# Recognizing a mixed surface on anthocyanidin 3-O-glucosyltransferase

A surface that mixes aromatic rings with charged and amide groups poses two problems at once. A binder must shield the rings from water, yet leave every polar group it covers with a partner. The site considered here, on anthocyanidin 3-O-glucosyltransferase from Pentapetalae, is such a surface, and the binder is a miniprotein of 93 residues.

The target sequence, which may be a single domain of the enzyme: MSCLQWLDKQKPSSVLYISFGSWVSPIGEGKVKKLALTLEAMGQPFIWVLGPTWHGGLPVGYIERVSEKGKVVSWAPQLKVLQHQAVMCYLTHCGWNSTMEAIQCQKCLICYPVAGDQFVNCAYITEKWRIGVKINGFGEKEVEQGLRKGDGRS

The starting binder: QTLEELAKKYADVFWDFLDAILKKNGVKFPEEEDEYATPKEAAEIVNVIMRAFKNNPDKVKEILDEILKDPDFSDDKKKKAKAFFKGYMKTLQ

Computed backbone of the complex, before any changes:
Amino acid sequence: MSCLQWLDKQKPSSVLYISFGSWVSPIGEGKVKKLALTLEAMGQPFIWVLGPTWHGGLPVGYIERVSEKGKVVSWAPQLKVLQHQAVMCYLTHCGWNSTMEAIQCQKCLICYPVAGDQFVNCAYITEKWRIGVKINGFGEKEVEQGLRKGDGRS
Amino acid sequence: QTLEELAKKYADVFWDFLDAILKKNGVKFPEEEDEYATPKEAAEIVNVIMRAFKNNPDKVKEILDEILKDPDFSDDKKKKAKAFFKGYMKTLQ
Repeated sequence: MSCLQWLDKQKPSSVLYISFGSWVSPIGEGKVKKLALTLEAMGQPFIWVLGPTWHGGLPVGYIERVSEKGKVVSWAPQLKVLQHQAVMCYLTHCGWNSTMEAIQCQKCLICYPVAGDQFVNCAYITEKWRIGVKINGFGEKEVEQGLRKGDGRS
Repeated sequence: QTLEELAKKYADVFWDFLDAILKKNGVKFPEEEDEYATPKEAAEIVNVIMRAFKNNPDKVKEILDEILKDPDFSDDKKKKAKAFFKGYMKTLQ
């Protein structure tokens, strides 16, 4: 099932789109595991772009276990995903192009910079422009707060 | 060479150009600690920026000139601003 076909089955404005630059700026297996467990515990619908080299961070049987609410893909047609009515927020590393595309699609940003210019981009987006919300980790409270503040709705 | 590549290379001065563009266009930011722009407001900010770079290089030049005159900018930052602008003009060719 393609990510777009999977998104077609989801409620409007319910899905968190997740990408950290799937081959250039990895968050590491420890943080992959933490985020995976948090999303499952929260019951948060998600689509996560995660290259196969980073699957070592996923708990055993994770993809099958979460398949009703979560989808892990090695690649996604990002603009089409961001335009999809089911997508609510983008959890992003703050790469310039991807971030601007999400904003132009009127999606909320949850920011977790990983490398390079992403830290400066994140600071401006979240502190000066205040058009996104920075999180400092992937615990349940942090991710829940990011979703609440980023969306601006309950 | 793209605007994205320039933004990555000159990230700090790039954001100074963006702030100046937004200020000249009357864009206001949330001031309270827990206030955030709505998704629609955020999209308009990006649209103003992209239209300025695409359609108004004379205004981007004015911002460069203002940076070069501003004593609060270091010589290193002014040098980067010139380099950013030179690269930006090449993207318009």

Every structure and binding effect described here is predicted by computer, and none is measured.

The binder's first two helices lie against the target's Trp96, and its second helix reaches on to Trp129. A loop then follows target residues Arg130 to Val133, and the third helix meets Met100, Ile103 and Gln104. Each variant is built on the baseline, the best design so far, and compared with it.

## The rim and the third helix

As a result of two edits, aspartate 12 to alanine and glutamate 66 to aspartate, predicted affinity holds about level. The binder's Asp12 only grazes the target's Tyr124, and alanine makes no lasting contact. Position 66, in the fourth helix, does not engage the target with either side chain. There seems to be little to lose at these positions, and the starting design remains the baseline.

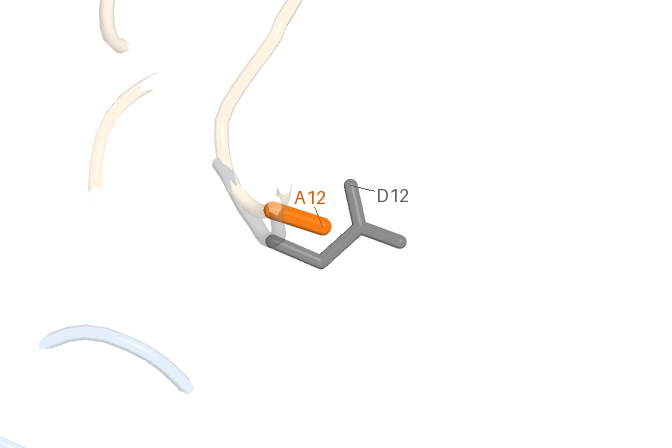
Aspartate 12 to alanine, with the old side chain gray and the new one orange; target residues, blue in the close-ups, are too distant to appear here. Each close-up shows one of several predicted models, with close polar atoms joined by dashes; the text goes by what most predictions agree on, which may be fewer bonds.

Changing alanine 42 to leucine and alanine 43 to aspartate yields a looser binder in the prediction. Ala42 rests on the target's Ile131, and leucine reaches Gln106 as well. Asp43 also settles against Gln106, which the alanine only brushed. However, the binder's Val46 leaves the target's Met100, and Asn47 loses its hydrogen bond to Gln104. The added bulk may push the third helix out of its seat, and the variant is set aside.

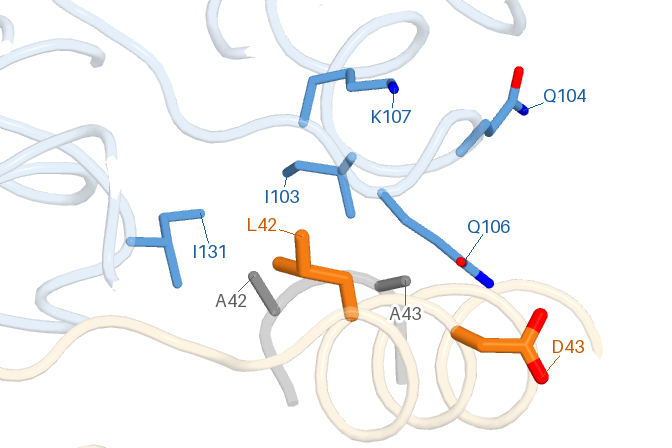
Alanine 42 to leucine and alanine 43 to aspartate, beside target residues Ile103, Gln104, Gln106 and Ile131.

Consider glutamate 31 to tryptophan together with alanine 43 to methionine. Relative to the baseline, predicted affinity is greatly lowered. Glu31 has no persistent contact with the target and Ala43 only marginal ones. The variant cannot be placed on the target with confidence, so no new contacts explain the loss. Both substitutions at position 43 add size, which hints at limited room, though the large indole in the loop could equally be responsible.

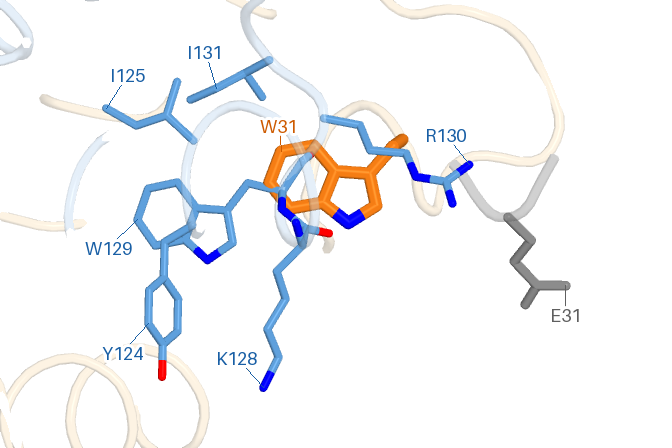
Glutamate 31 to tryptophan, laid onto the baseline's pose near target residues Lys128, Trp129 and Arg130.

## Around the target's two tryptophans

Through glutamate 4 to leucine and phenylalanine 29 to arginine, the binder's computed affinity falls steeply. Glu4 lies against the target's Trp96 and Asn97 and hydrogen-bonds to the latter. Leucine cannot form that bond and only skims Asn97 and Met100. Arg29 still touches the target's Trp129, but it puts a charge where a nonpolar ring was. The binder's Lys8 and Leu18 also lose their contacts with Asp117 and Trp96, respectively. Either edit could be unsettling this face.

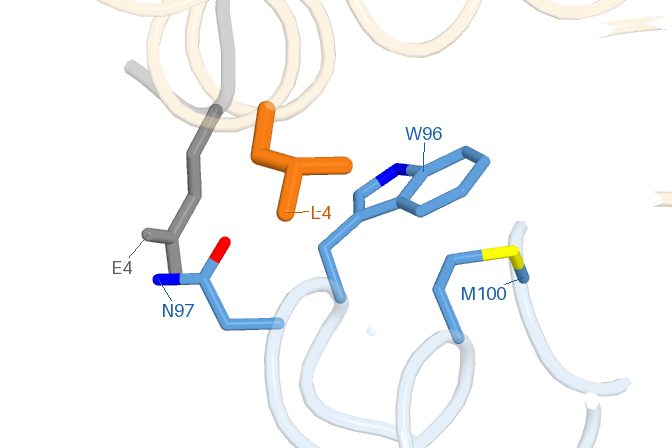
Glutamate 4 to leucine, with target residues Trp96, Asn97 and Met100.

On this prediction, tryptophan 15 to methionine with lysine 59 to leucine would make binding little different. The binder's Trp15 spans target residues Trp96, Val120, Asn121, Tyr124 and Trp129, and hydrogen-bonds to Asn121. Methionine gives up that bond and the contact with Trp129 but keeps the rest, so a flexible nonpolar chain appears able to fill much of the space. Position 59 stays clear of the target. With nothing gained overall, the baseline stands.

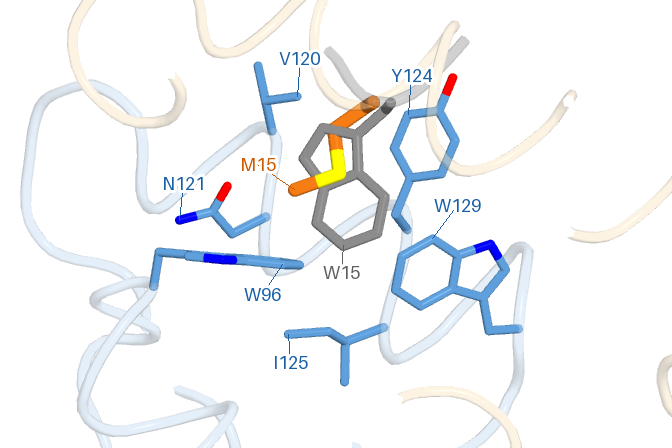
Tryptophan 15 to methionine, among target residues Trp96, Val120, Asn121, Tyr124 and Trp129.

As a result of leucine 22 to glutamine and tyrosine 36 to arginine, modelled affinity decreases. Gln22 keeps the leucine's contact with the target's Trp129 and adds hydrogen bonds to it and to Tyr124. Arg36 bonds to the target backbone at Arg130 and Lys149 but abandons the tyrosine's cover of Gly132 and Val133. Meanwhile the binder's Leu18 no longer touches Trp129, and Asp19 switches its hydrogen bond from Trp129 to Tyr124. New hydrogen bonds must compete with water, and here they probably fail to repay the lost packing.

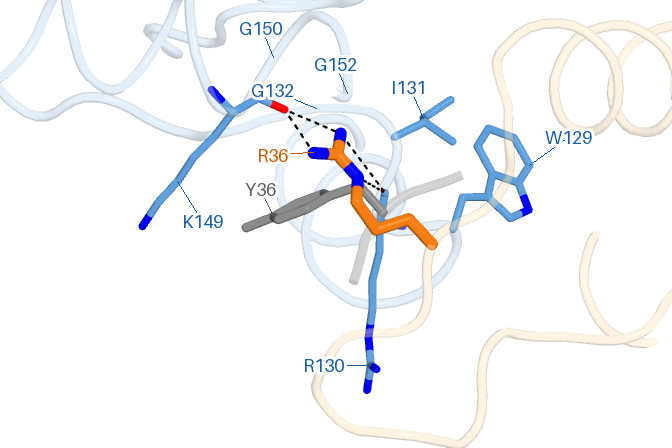
Tyrosine 36 to arginine, near target residues Arg130, Gly132 and Lys149.

Applied to the baseline, glutamate 4 to serine and alanine 42 to valine yield a binder predicted to be far looser. No dependable model of the complex emerges. Serine may be too short to reach the target's Asn97 as glutamate does, while branched valine may crowd the spot where alanine meets Ile131. Both positions have already figured in weaker variants, and their effects cannot be separated.

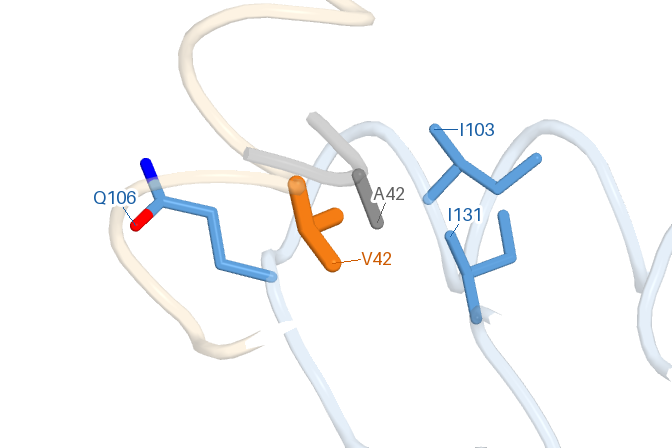
Alanine 42 to valine, with target residues Ile103, Gln106 and Ile131.

Consider glutamate 4 to isoleucine paired with proline 30 to phenylalanine. Predicted affinity is sharply lowered, and again the binder's placement is uncertain. Isoleucine offers no polar group to the target's Asn97. Phenylalanine replaces a proline that leans on the target's Arg130 and probably stiffens the binder's loop. Leucine, serine and isoleucine at position 4 all accompany large losses, which suggests that the long, polar glutamate matters, although none is tested alone.

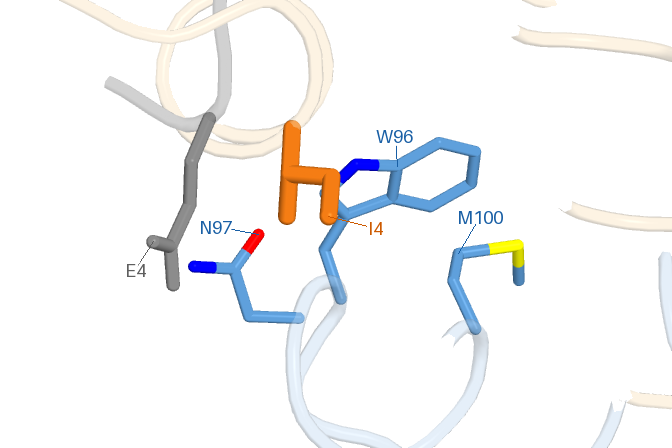
Glutamate 4 to isoleucine, laid onto the baseline's pose beside target residues Trp96, Asn97 and Met100.

With aspartate 16 changed to glutamate and phenylalanine 29 to leucine, the binder's computed affinity rises. Position 16 only grazes the target's Tyr124, before and after, and leucine takes over the phenylalanine's contact with Trp129. The differences appear elsewhere: the binder's Ala7 now meets Trp96 and its Trp15 reaches Ile125, while Asp19 no longer lies against Lys128. Leucine, smaller than phenylalanine and nonpolar unlike arginine, may let the helices settle better. Glutamate may also help, since it favors a helix more than aspartate does. Both edits enter the new baseline.

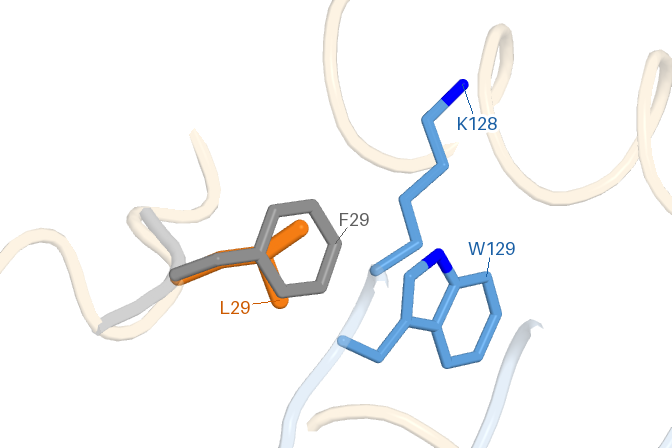
Phenylalanine 29 to leucine, beside target residues Lys128 and Trp129.

On this prediction, phenylalanine 14 to glutamine with tryptophan 15 to methionine would make binding much weaker. In the baseline both rings lie against the target's Trp96, and the variant has no credible bound arrangement. Methionine 15 was tolerated earlier, so suspicion falls on the polar glutamine, or on removing both neighboring rings at once.

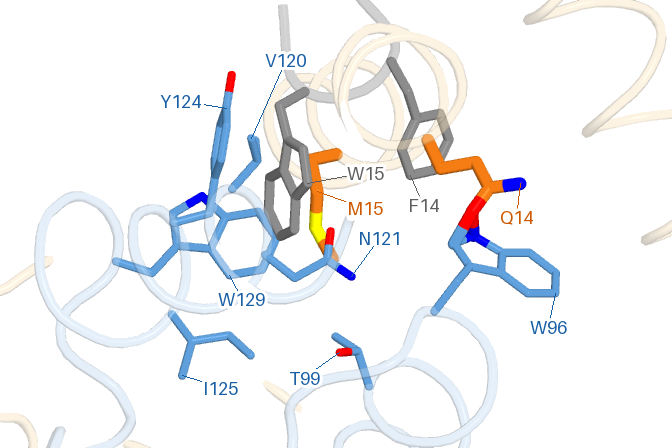
Phenylalanine 14 to glutamine and tryptophan 15 to methionine, with target residues Trp96, Asn121, Tyr124 and Trp129.

## The loop along Arg130 and the helix before it

As a result of glutamate 35 to glycine and glutamate 66 to aspartate, predicted affinity increases. Glu35 scarcely meets the target's Arg130, whereas Gly35 forms a backbone hydrogen bond to it. The binder's Glu32 trades its own backbone bond to Arg130 for a packing contact, and Tyr36 extends to the target's Lys149. Glycine permits backbone angles that other residues resist, which may help the loop fit. It is the likelier contributor, since Asp66 remains away from the target and appeared in an earlier neutral variant. Both edits are carried forward.

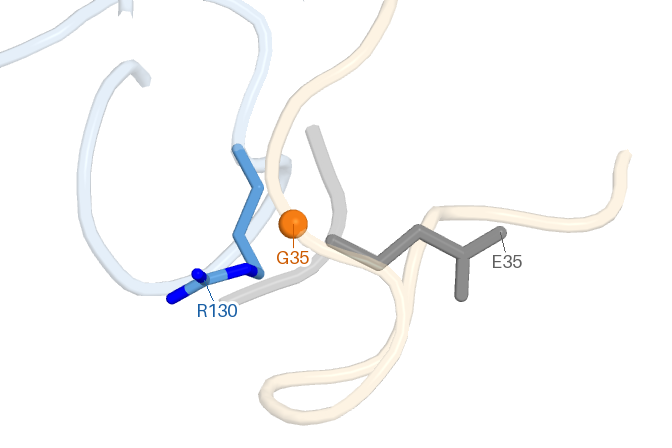
Glutamate 35 to glycine, next to the target's Arg130.

Changing phenylalanine 14 to asparagine and glutamate 44 to lysine yields, by computation, a much looser binder. Its position on the target cannot be established. Glu44 has no stable target contact to lose, although reversing its charge could affect the binder itself. The more direct suspect is asparagine, a small amide poorly suited to covering the target's Trp96 as phenylalanine does.

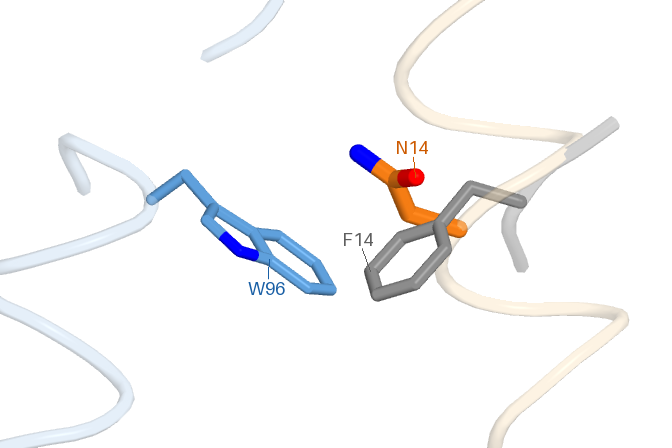
Phenylalanine 14 to asparagine, beside the target's Trp96.

Consider tryptophan 15 to methionine combined with proline 30 to valine. Relative to the baseline, predicted affinity is lowered. Met15 keeps most of the tryptophan's neighbors but exchanges the target's Ile125 for Val120 and lacks the hydrogen bond to Asn121. Val30 still touches Arg130, but the binder's Glu32 lets go of that residue, and Ile45 leaves Trp129. The binder's Lys23 also comes close to the like-charged Lys128 of the target. Because methionine was neutral on the starting design, the loss may reflect a slacker loop, or a greater reliance on Trp15 in this baseline.

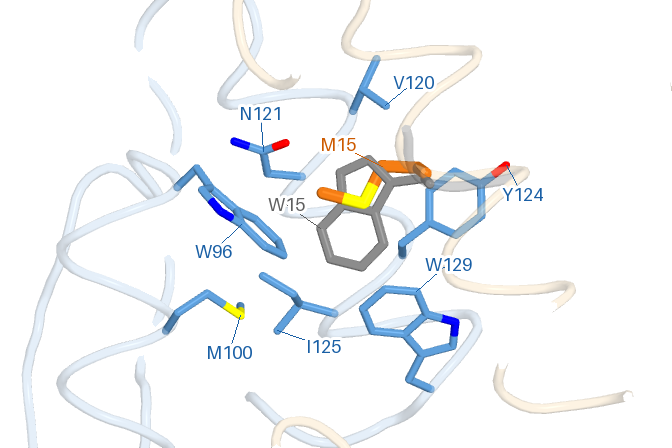
Tryptophan 15 to methionine, among target residues Trp96, Val120, Asn121, Tyr124, Ile125 and Trp129.

Through phenylalanine 14 to asparagine and proline 30 to valine, the binder's modelled affinity falls. The binder adopts a different pose, in which neither new residue stays in touch with the target. The original contacts, Phe14 with the target's Trp96 and Pro30 with its Arg130, may together help fix the binder's orientation. The baseline is kept.

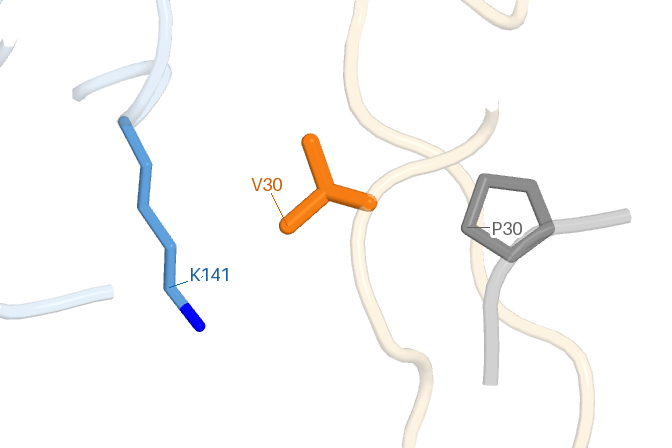
Proline 30 to valine, with the old binder laid onto the new pose and the target's Lys141 nearby.

On this prediction, proline 30 to valine with tyrosine 36 to glutamate would make binding far weaker. Val30 lies against the target's Arg153 instead of Arg130. Glu36 forms a salt bridge with Arg130, touches Gly152 and makes a backbone hydrogen bond with Arg153, but the tyrosine's packing across Arg130, Gly132, Val133 and Lys149 is gone. The binder's Pro39 also parts from the target's Cys108. As with arginine at position 36, new polar bonds seem a poor exchange for a broad ring, though the valine may share the responsibility.

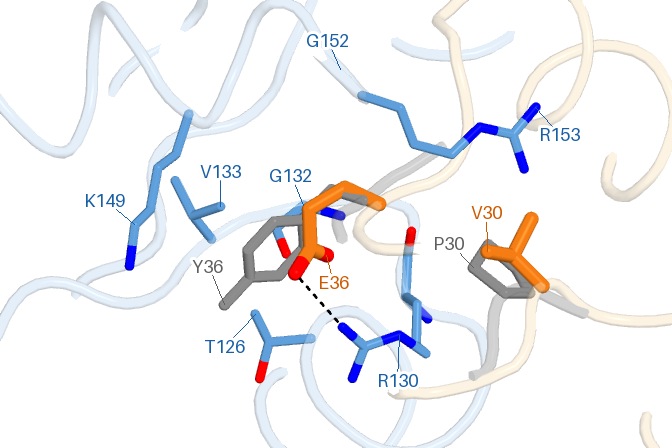
Proline 30 to valine and tyrosine 36 to glutamate, near target residues Arg130, Gly132, Val133, Lys149 and Arg153.

## What the site asks of a binder

The best design carries aspartate 16 to glutamate, phenylalanine 29 to leucine, glutamate 35 to glycine and glutamate 66 to aspartate. It is predicted to bind far better than the starting design, with a confidently modelled interface.

Its sequence: QTLEELAKKYADVFWEFLDAILKKNGVKLPEEEDGYATPKEAAEIVNVIMRAFKNNPDKVKEILDDILKDPDFSDDKKKKAKAFFKGYMKTLQ

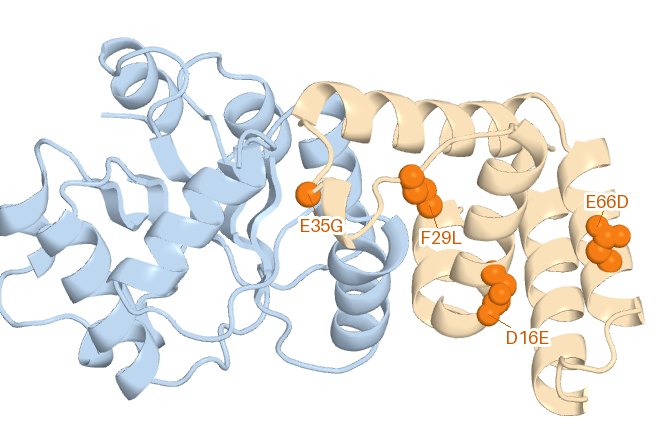
The final complex, with the target pale blue, the binder pale orange and the side chains that differ from the start as orange spheres.

The predictions favor nonpolar cover for the target's two tryptophans. The binder's Phe14, Trp15 and Leu18 lie against Trp96, while Trp15, Leu18, Leu22, Leu29, Ile45 and Ile49 surround Trp129. Position 15 needs a large nonpolar side chain, with tryptophan safer than methionine. Polar groups on the target find partners around this core: Asn121 with the binder's Trp15, Lys128 with Asp19, and Gln104 with Asn47. Glutamate is favored at position 4, against Trp96 and Asn97, although its hydrogen bond is absent from the final model.

Along the target's Arg130, the predictions favor proline at binder position 30, glycine at 35 and an aromatic ring at 36, with backbone hydrogen bonds from Gly35 and Ala37. In the third helix they favor small residues at 42 and 43, with Val46 seated on the target's Met100, Ile103 and Gln104.

They argue against polar replacements at binder positions 14, 22, 29 and 36, added bulk at 42 and 43, and removal of Glu4 or Pro30. Because every edit comes paired with another, these preferences are inferences, firmest where several variants agree.